Side-chain changes in a minibinder against a putative bacterial kinase

The target, a putative bacterial kinase or one domain of it: MNGNTHRRKDNMLIIFSGLPGSGKSTIAQALARQLNALYLRIDSIEQAIREADQDNREMGPAGYFVAYSLARENLIIGAKVITDSVNPLAITRDAYRDIAISAGTDYLEIEVQCSDKIEHRKRVETRKTEVEGLVLPDWTYVTNLTYEPWNRERLILDTARYPIEQCVSRIIESLSQSHHR

The starting 66-residue binder: MLDTNLPRREYLRKALELSRAQAHEEVRRRREAGEAPYDSPHMLRLVFVRYFMELLKEWEEAQAAQ

The two are predicted to dock like this:
């Protein structure tokens, strides 16, 4: 009998999606610090793989595979996990959701946007990255990226309308309400 | 096209090979058609990820149906 086991109601998967330059990583990192959550950024994982395996011709799905595996394991252990990737495809979004479900945990899907196209372009063209060696996408890539429409509800955060601090507060409020279906 | 009866490891190896080829073909077709930028490493990776994830989903669904 496992009578001293509590449900791990604090563990959950927080899934960030959004175009490059939307402010997604800034919000995700601020949230991770506040929640003491495990932060998994696809760009960081992929850059580490590129540096370790310089014969690798194409990255392909490797970064997503690593993130999925680590997210699942840490959810089972009882951690809060934040995943930070563009997620332009419905199939990658569904895979994250399925990981939380298979681990028996809750999840929150967050889409970060920058609705001001002039500001968005400015951010894409001028932003810097703390991921050493990472080559950031240009505006031509961002405007030609197929970002598949969402077919379900998610928390939408518009960094053209709200500062980062307020975006984080809205996420925390959503988590406190506990009806994240 | 891939045999969903294969063990996971062998299926993934074949799925990687096939999806890589599909991605290069699609990017090449887009370039020849004058569509979106076709030589961006970001675009190739995204197309590769899409094809791979579709093949993986097929295998997972076939396993669940058994």
């Amino acid at each position: 009998m496992n009578g001293n086991t509590h449900r791990r109601k604090d563990n959950m998967l927080i899934i960030f999606s959004g175009l490059p330059g939307s402010g997604k990583s800034t919000i995700a990192q601020a949230l991770a610090r506040q929640l003491n959550a495990l932060y998994l950024r696809i760009d960081s994982i992929e850059q580490a793989i590129r540096e370790a395996d310089q014969d690798n011709r194409e990255m392909g799905p490797a970064g997503y595979f690593v993130a999925y595996s680590l997210a699942r394991e840490n959810l089972i252990i009882g951690a809060k996990v934040i995943t930070d990737s563009v997620n332009p495809l419905a199939i990658t979004r569904d895979a994250y959701r399925d990981i939380a479900i298979s681990a028996g945990t809750d999840y929150l899907e967050i889409e970060v946007q920058c609705s001001d196209k002039i500001e968005h372009r400015k951010r894409v063209e001028t932003r810097k990255t703390e991921v050493e060696g990472l080559v950031l996408p240009d505006w031509t890539y961002v405007t030609n990226l197929t970002y598949e429409p969402w077919n379900r509800e998610r928390l939408i955060l518009d960094t053209a309308r709200y500062p980062i601090e307020q975006c984080v507060s809205r996420i925390i409020e959503s988590l406190s309400q506990s009806h994240h279906r | 096209m891939l045999d969903t009866n294969l063990p996971r490891r062998e299926y993934l190896r074949k799925a990687l090979e096939l999806s890589r080829a599909q991605a290069h073909e699609e990017v090449r077709r887009r370039r020849e058609a004058g569509e979106a930028p076709y030589d961006s490493p970001h675009m190739l990776r995204l197309v590769f990820v899409r094809y791979f994830m579709e093949l993986l989903k097929e295998w997972e669904e076939a396993q669940a149906a058994q």

The site combines a largely nonpolar patch of the target (P61, Y64, F65, Y68, L89 and I91), the acidic residues E46 and E58, and a flank running from V135 to L145. The binder meets it mainly with its second helix, assisted by the first helix and the connecting loop. All structures and binding effects described here are computed, not measured. Each design is compared with the reference, the best design so far, which is initially the starting sequence.

The first design, R50L, replaces a binder arginine that rests against target L89. Predicted affinity is lower. Leucine still reaches L89, but contacts elsewhere with target F65, P137 and T140 disappear, suggesting a small shift in how the binder sits.

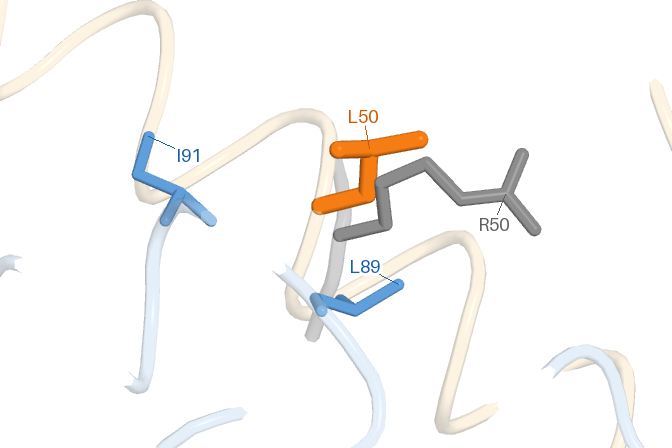
R50L beside target L89 and I91, with the old side chain gray, the new one orange and target residues blue. Here and below, any dashes link polar atoms that lie close in one sampled model; some don't hold up in repeat predictions, and the text doesn't count them.

K57R exchanges a lysine lying against target I91. The mutation is predicted to be tolerated, without gain. Arginine keeps the contact, probably because both side chains offer a hydrocarbon stem.

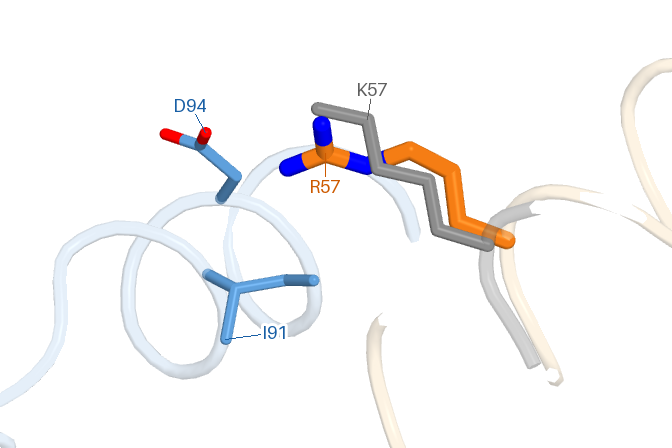
K57R with target I91 and D94.

S40P and R50W together alter a loop serine that grazes target Y141 and the arginine on target L89. The modelled interaction gets weaker. Proline finds no steady partner, tryptophan lies on I91 instead, and contacts with target P137, T140 and Y141 are lost. The stiffer loop or the loss of arginine could be responsible.

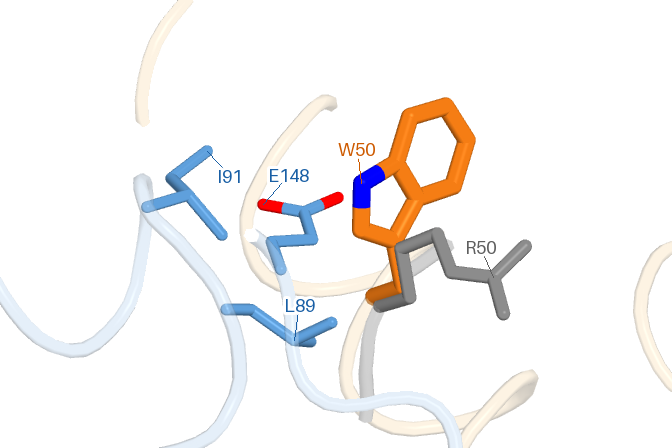
R50W with target L89, I91 and E148.

F48K changes the phenylalanine covering target G60 and P61. The predicted loss is large, and the binder can no longer be placed with confidence. A flexible, charged side chain is probably a poor substitute for a ring against this flat glycine and proline surface.

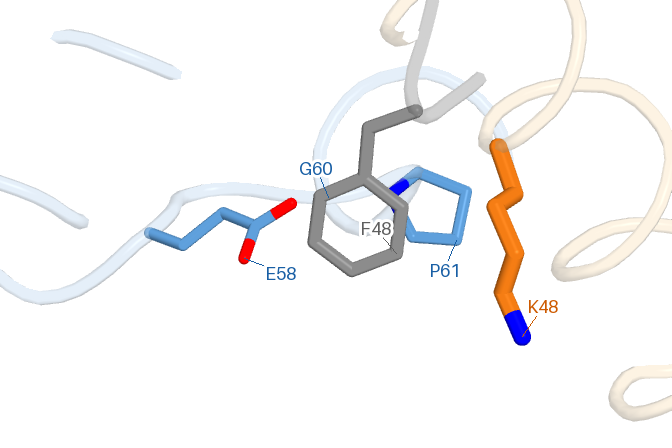
F48K with target E58, G60 and P61.

The next design combines R20Y, F48M and F52Y. In the reference, R20 forms a salt bridge with target E58, F48 covers G60 and P61, and F52 meets P61 and F65. Predicted affinity is far lower. With no reliable binding position, the mutations cannot be separated, though disturbing both rings around P61 is a plausible cause.

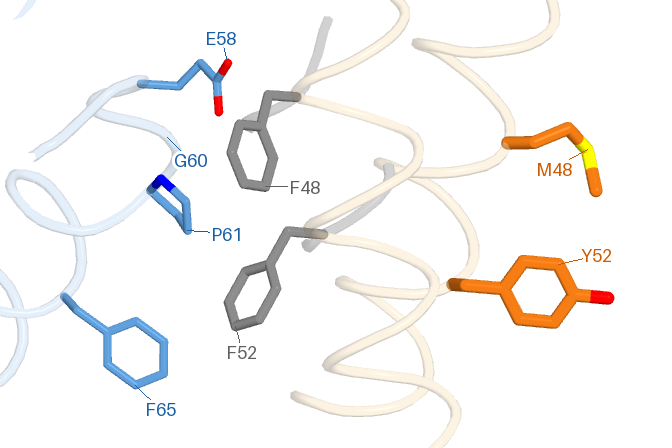
F48M and F52Y, overlaid on the earlier design's pose, with target E58, G60, P61 and F65.

R20H and A36G replace the arginine paired with target E58 and an alanine touching target N144. The modelled interaction is essentially unchanged. Histidine hydrogen-bonds to E58, apparently an adequate substitute, while the loop's contacts with N144 and T140 lapse at no evident cost.

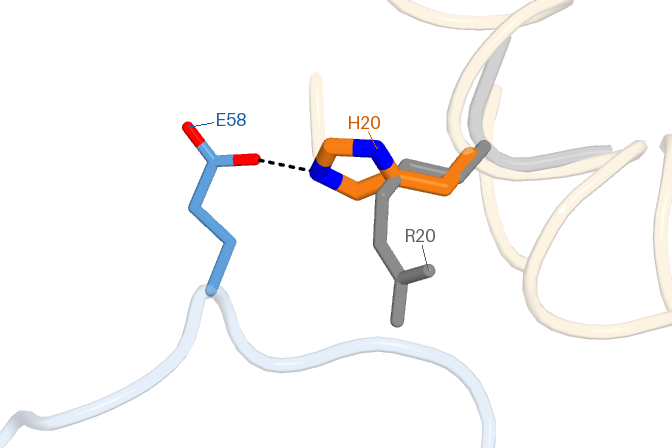
R20H with target E58.

P37G removes a loop proline that sits on target T140. The mutation is computed to be favorable, and this design becomes the reference. Glycine only brushes T140 and N144, but binder M43 now reaches target L145. A more flexible loop may let the second helix settle closer.

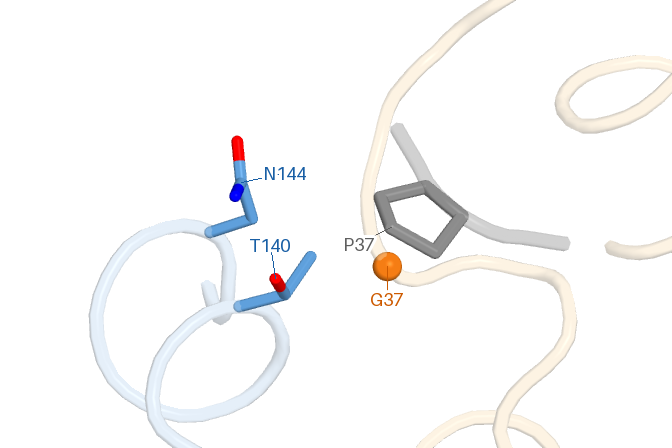
P37G with target T140 and N144.

R45H and K57I alter the arginine that forms a salt bridge with target E46 and the lysine on target I91. There is no appreciable predicted change, so the reference stands. Histidine hydrogen-bonds to E46 and the backbone of target G60 and lies against M59, while isoleucine keeps I91. A hydrogen-bond donor may thus suffice opposite E46.

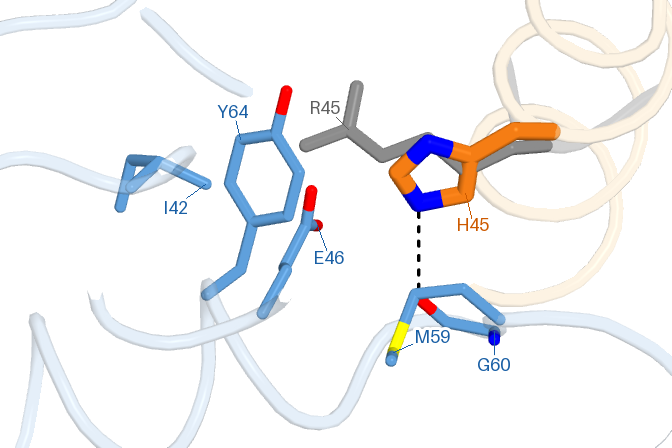
R45H with target I42, E46, M59, G60 and Y64.

A36V and L56V change an alanine skimming target T140 and N144 and a leucine on target F65. Predicted affinity stays level. V36 settles against N144, whereas the shorter V56 scarcely reaches F65 and binder L12 loses it. These effects may cancel, or may all be minor.

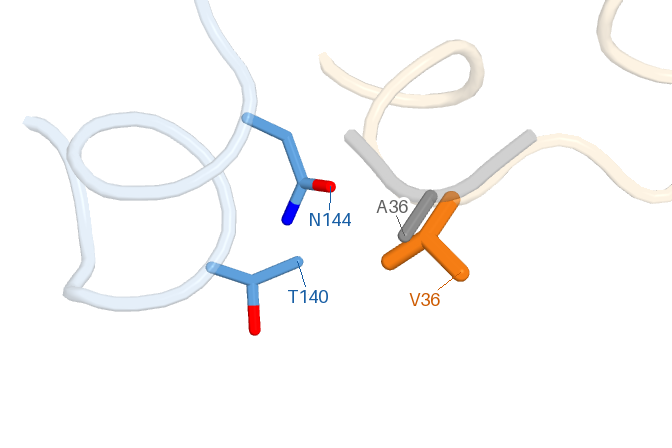
A36V with target T140 and N144.

H42Y replaces a histidine that hydrogen-bonds to the backbone of target V135 and rests on P137 and Y141. It is predicted to be neutral and is not retained. Tyrosine preserves those interactions and adds packing on V135 and L136, yet the broader contact brings no evident benefit.

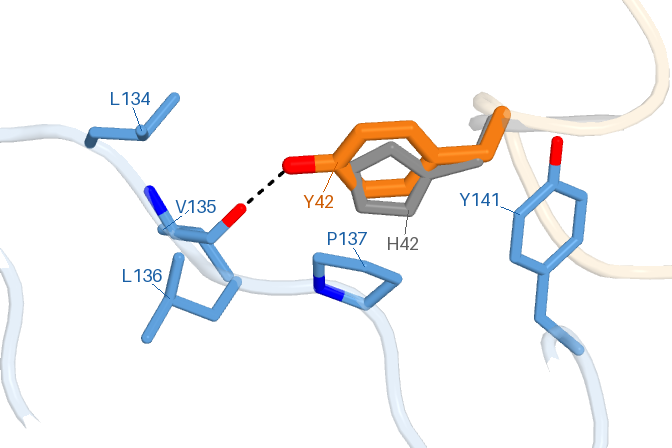
H42Y with target L134, V135, L136, P137 and Y141.

H42Y is then combined with L12Q and L16Y, which replace first-helix leucines on target F65 and P61, respectively. The modelled interaction gets stronger, and all three mutations enter the reference. Q12 has no stable target contact, Y16 lies on P61, Y42 behaves as before, and binder M53 gains target T92. Since H42Y alone is neutral, the gain probably needs one or both first-helix mutations, perhaps because an aromatic ring suits proline.

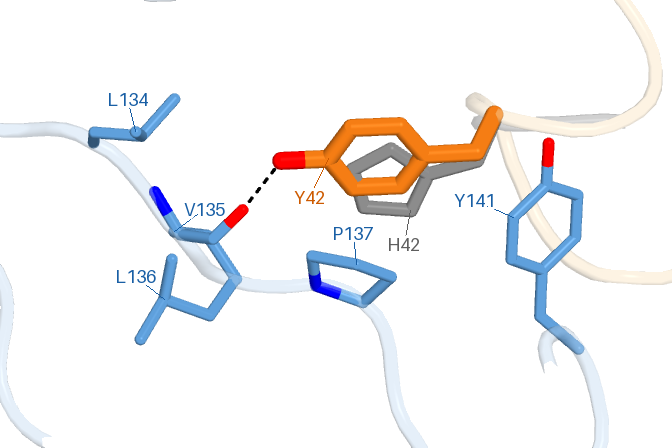
H42Y in the combined design, with target L134, V135, L136, P137 and Y141.

G37Q, F48W and V49M enlarge the glycine near target T140 and N144, the ring on G60 and P61, and the valine on P61 and Y64. The combination is predicted to be damaging. Q37 meets target N144, W48 extends to E58, and M49 extends to T92. Added contacts do not explain a loss, but crowding or reduced loop flexibility might.

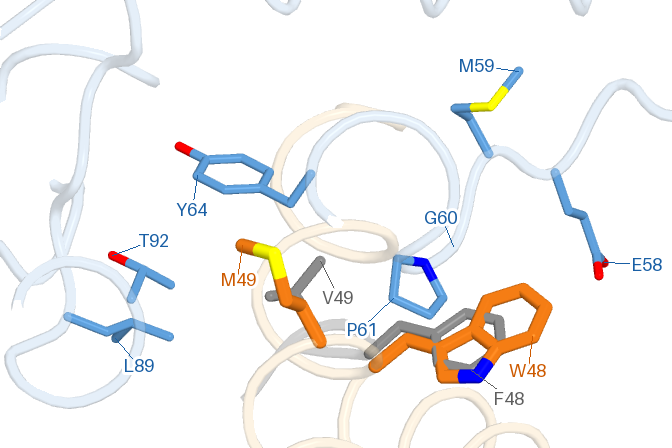
F48W and V49M with target E58, M59, G60, P61, Y64, L89 and T92.

E35N, at a loop position with no steady target partner, accompanies F48W over target G60 and P61. The pair is predicted to be tolerated, leaving the reference in place. N35 grazes target N144, tryptophan spans E58 through P61, and binder L46 takes over target L145 from M43. Position 48 appears to accept a larger ring, which casts suspicion on G37Q or V49M in the previous design.

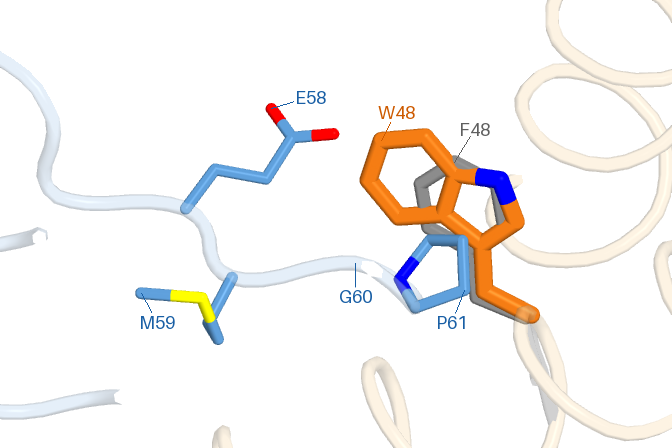
F48W with target E58, M59, G60 and P61.

M43N pairs with the same F48W and replaces the methionine lying on target Y141 and L145. The result is a predicted loss. Tryptophan again spans E58 through P61, but asparagine keeps only Y141, and binder Y42 no longer packs against target V135. As F48W is tolerated alongside E35N, the shorter, polar residue at 43 is the likelier cause.

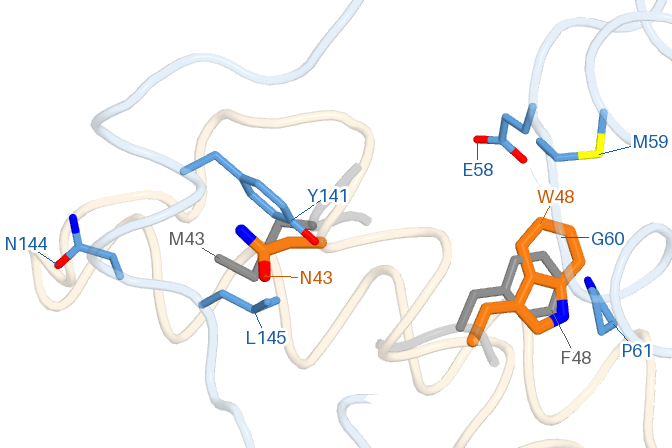
F48W and M43N with target E58, M59, G60, P61, Y141, N144 and L145.

Y42H, L46F and F48M change the tyrosine along target V135 to P137 and Y141, the leucine on P88 and L89, and the ring on G60 and P61. The set is computed to be unfavorable. F46 adds target L145 and T146, but H42 covers less surface and M48 retains only G60. Binder Y16 also leaves P61 and hydrogen-bonds to the backbone of target E58. Uncovering P61 is a plausible cause, although no mutation is isolated.

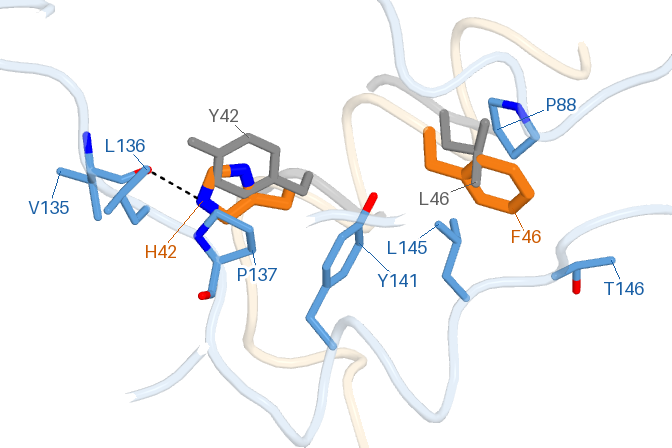
Y42H and L46F with target P88, V135, L136, P137, Y141, L145 and T146.

R45K and L46D replace the arginine that pairs with target E46 and touches M59, and the leucine on target P88 and L89. Predicted affinity is higher, and both mutations are kept. Lysine maintains the salt bridge while lying against M59 and G60, and aspartate gives up the leucine's contacts to hydrogen-bond with target Y141. A carboxylate suits a tyrosine hydroxyl, but either mutation could supply the gain.

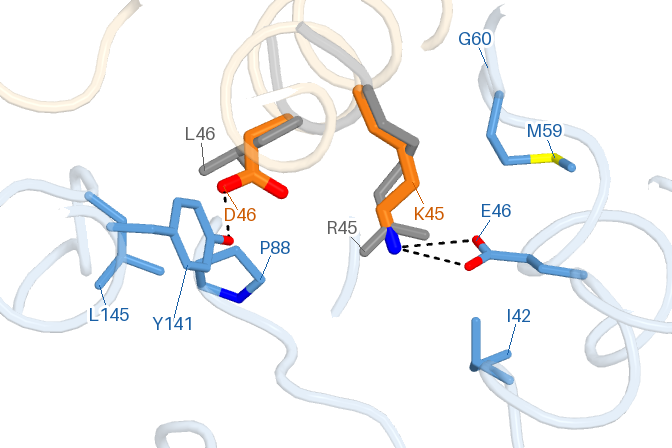
R45K and L46D with target I42, E46, M59, G60, P88, Y141 and L145.

This design is the best overall, carrying L12Q, L16Y, P37G, H42Y, R45K and L46D. Its interface is confidently modelled, and its predicted affinity is far higher than that of the starting binder.

The final sequence: MLDTNLPRREYQRKAYELSRAQAHEEVRRRREAGEAGYDSPYMLKDVFVRYFMELLKEWEEAQAAQ

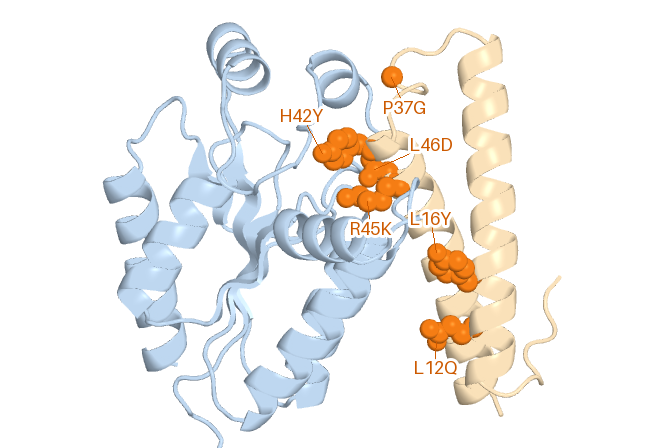
The final complex, with the target pale blue, the binder pale orange and side chains that differ from the start shown as orange spheres.

The predictions favor a binder that covers target G60, P61 and F65 with nonpolar, chiefly aromatic side chains: phenylalanine or tryptophan at 48, supported by F52, V49 and Y16. Binder M53 continues this surface toward target Y68 and I91, while position 57 accepts lysine, arginine or isoleucine. Target E58 and E46 suit positive charges or hydrogen-bond donors at binder positions 20 and 45, respectively. Around target Y141, the favored arrangement is a hydrogen-bonding ring at 42, methionine at 43 and aspartate at 46, the last assessed only together with K45. Glycine is preferred to proline at binder position 37.

The predictions argue most clearly against lysine at 48 and against trading R50 for leucine. Methionine at 48, asparagine at 43, methionine at 49 and tryptophan at 50 appear only in combinations with lower predicted affinity, and so warrant caution. Larger side chains that merely touch more of this target do not reliably bring a predicted gain.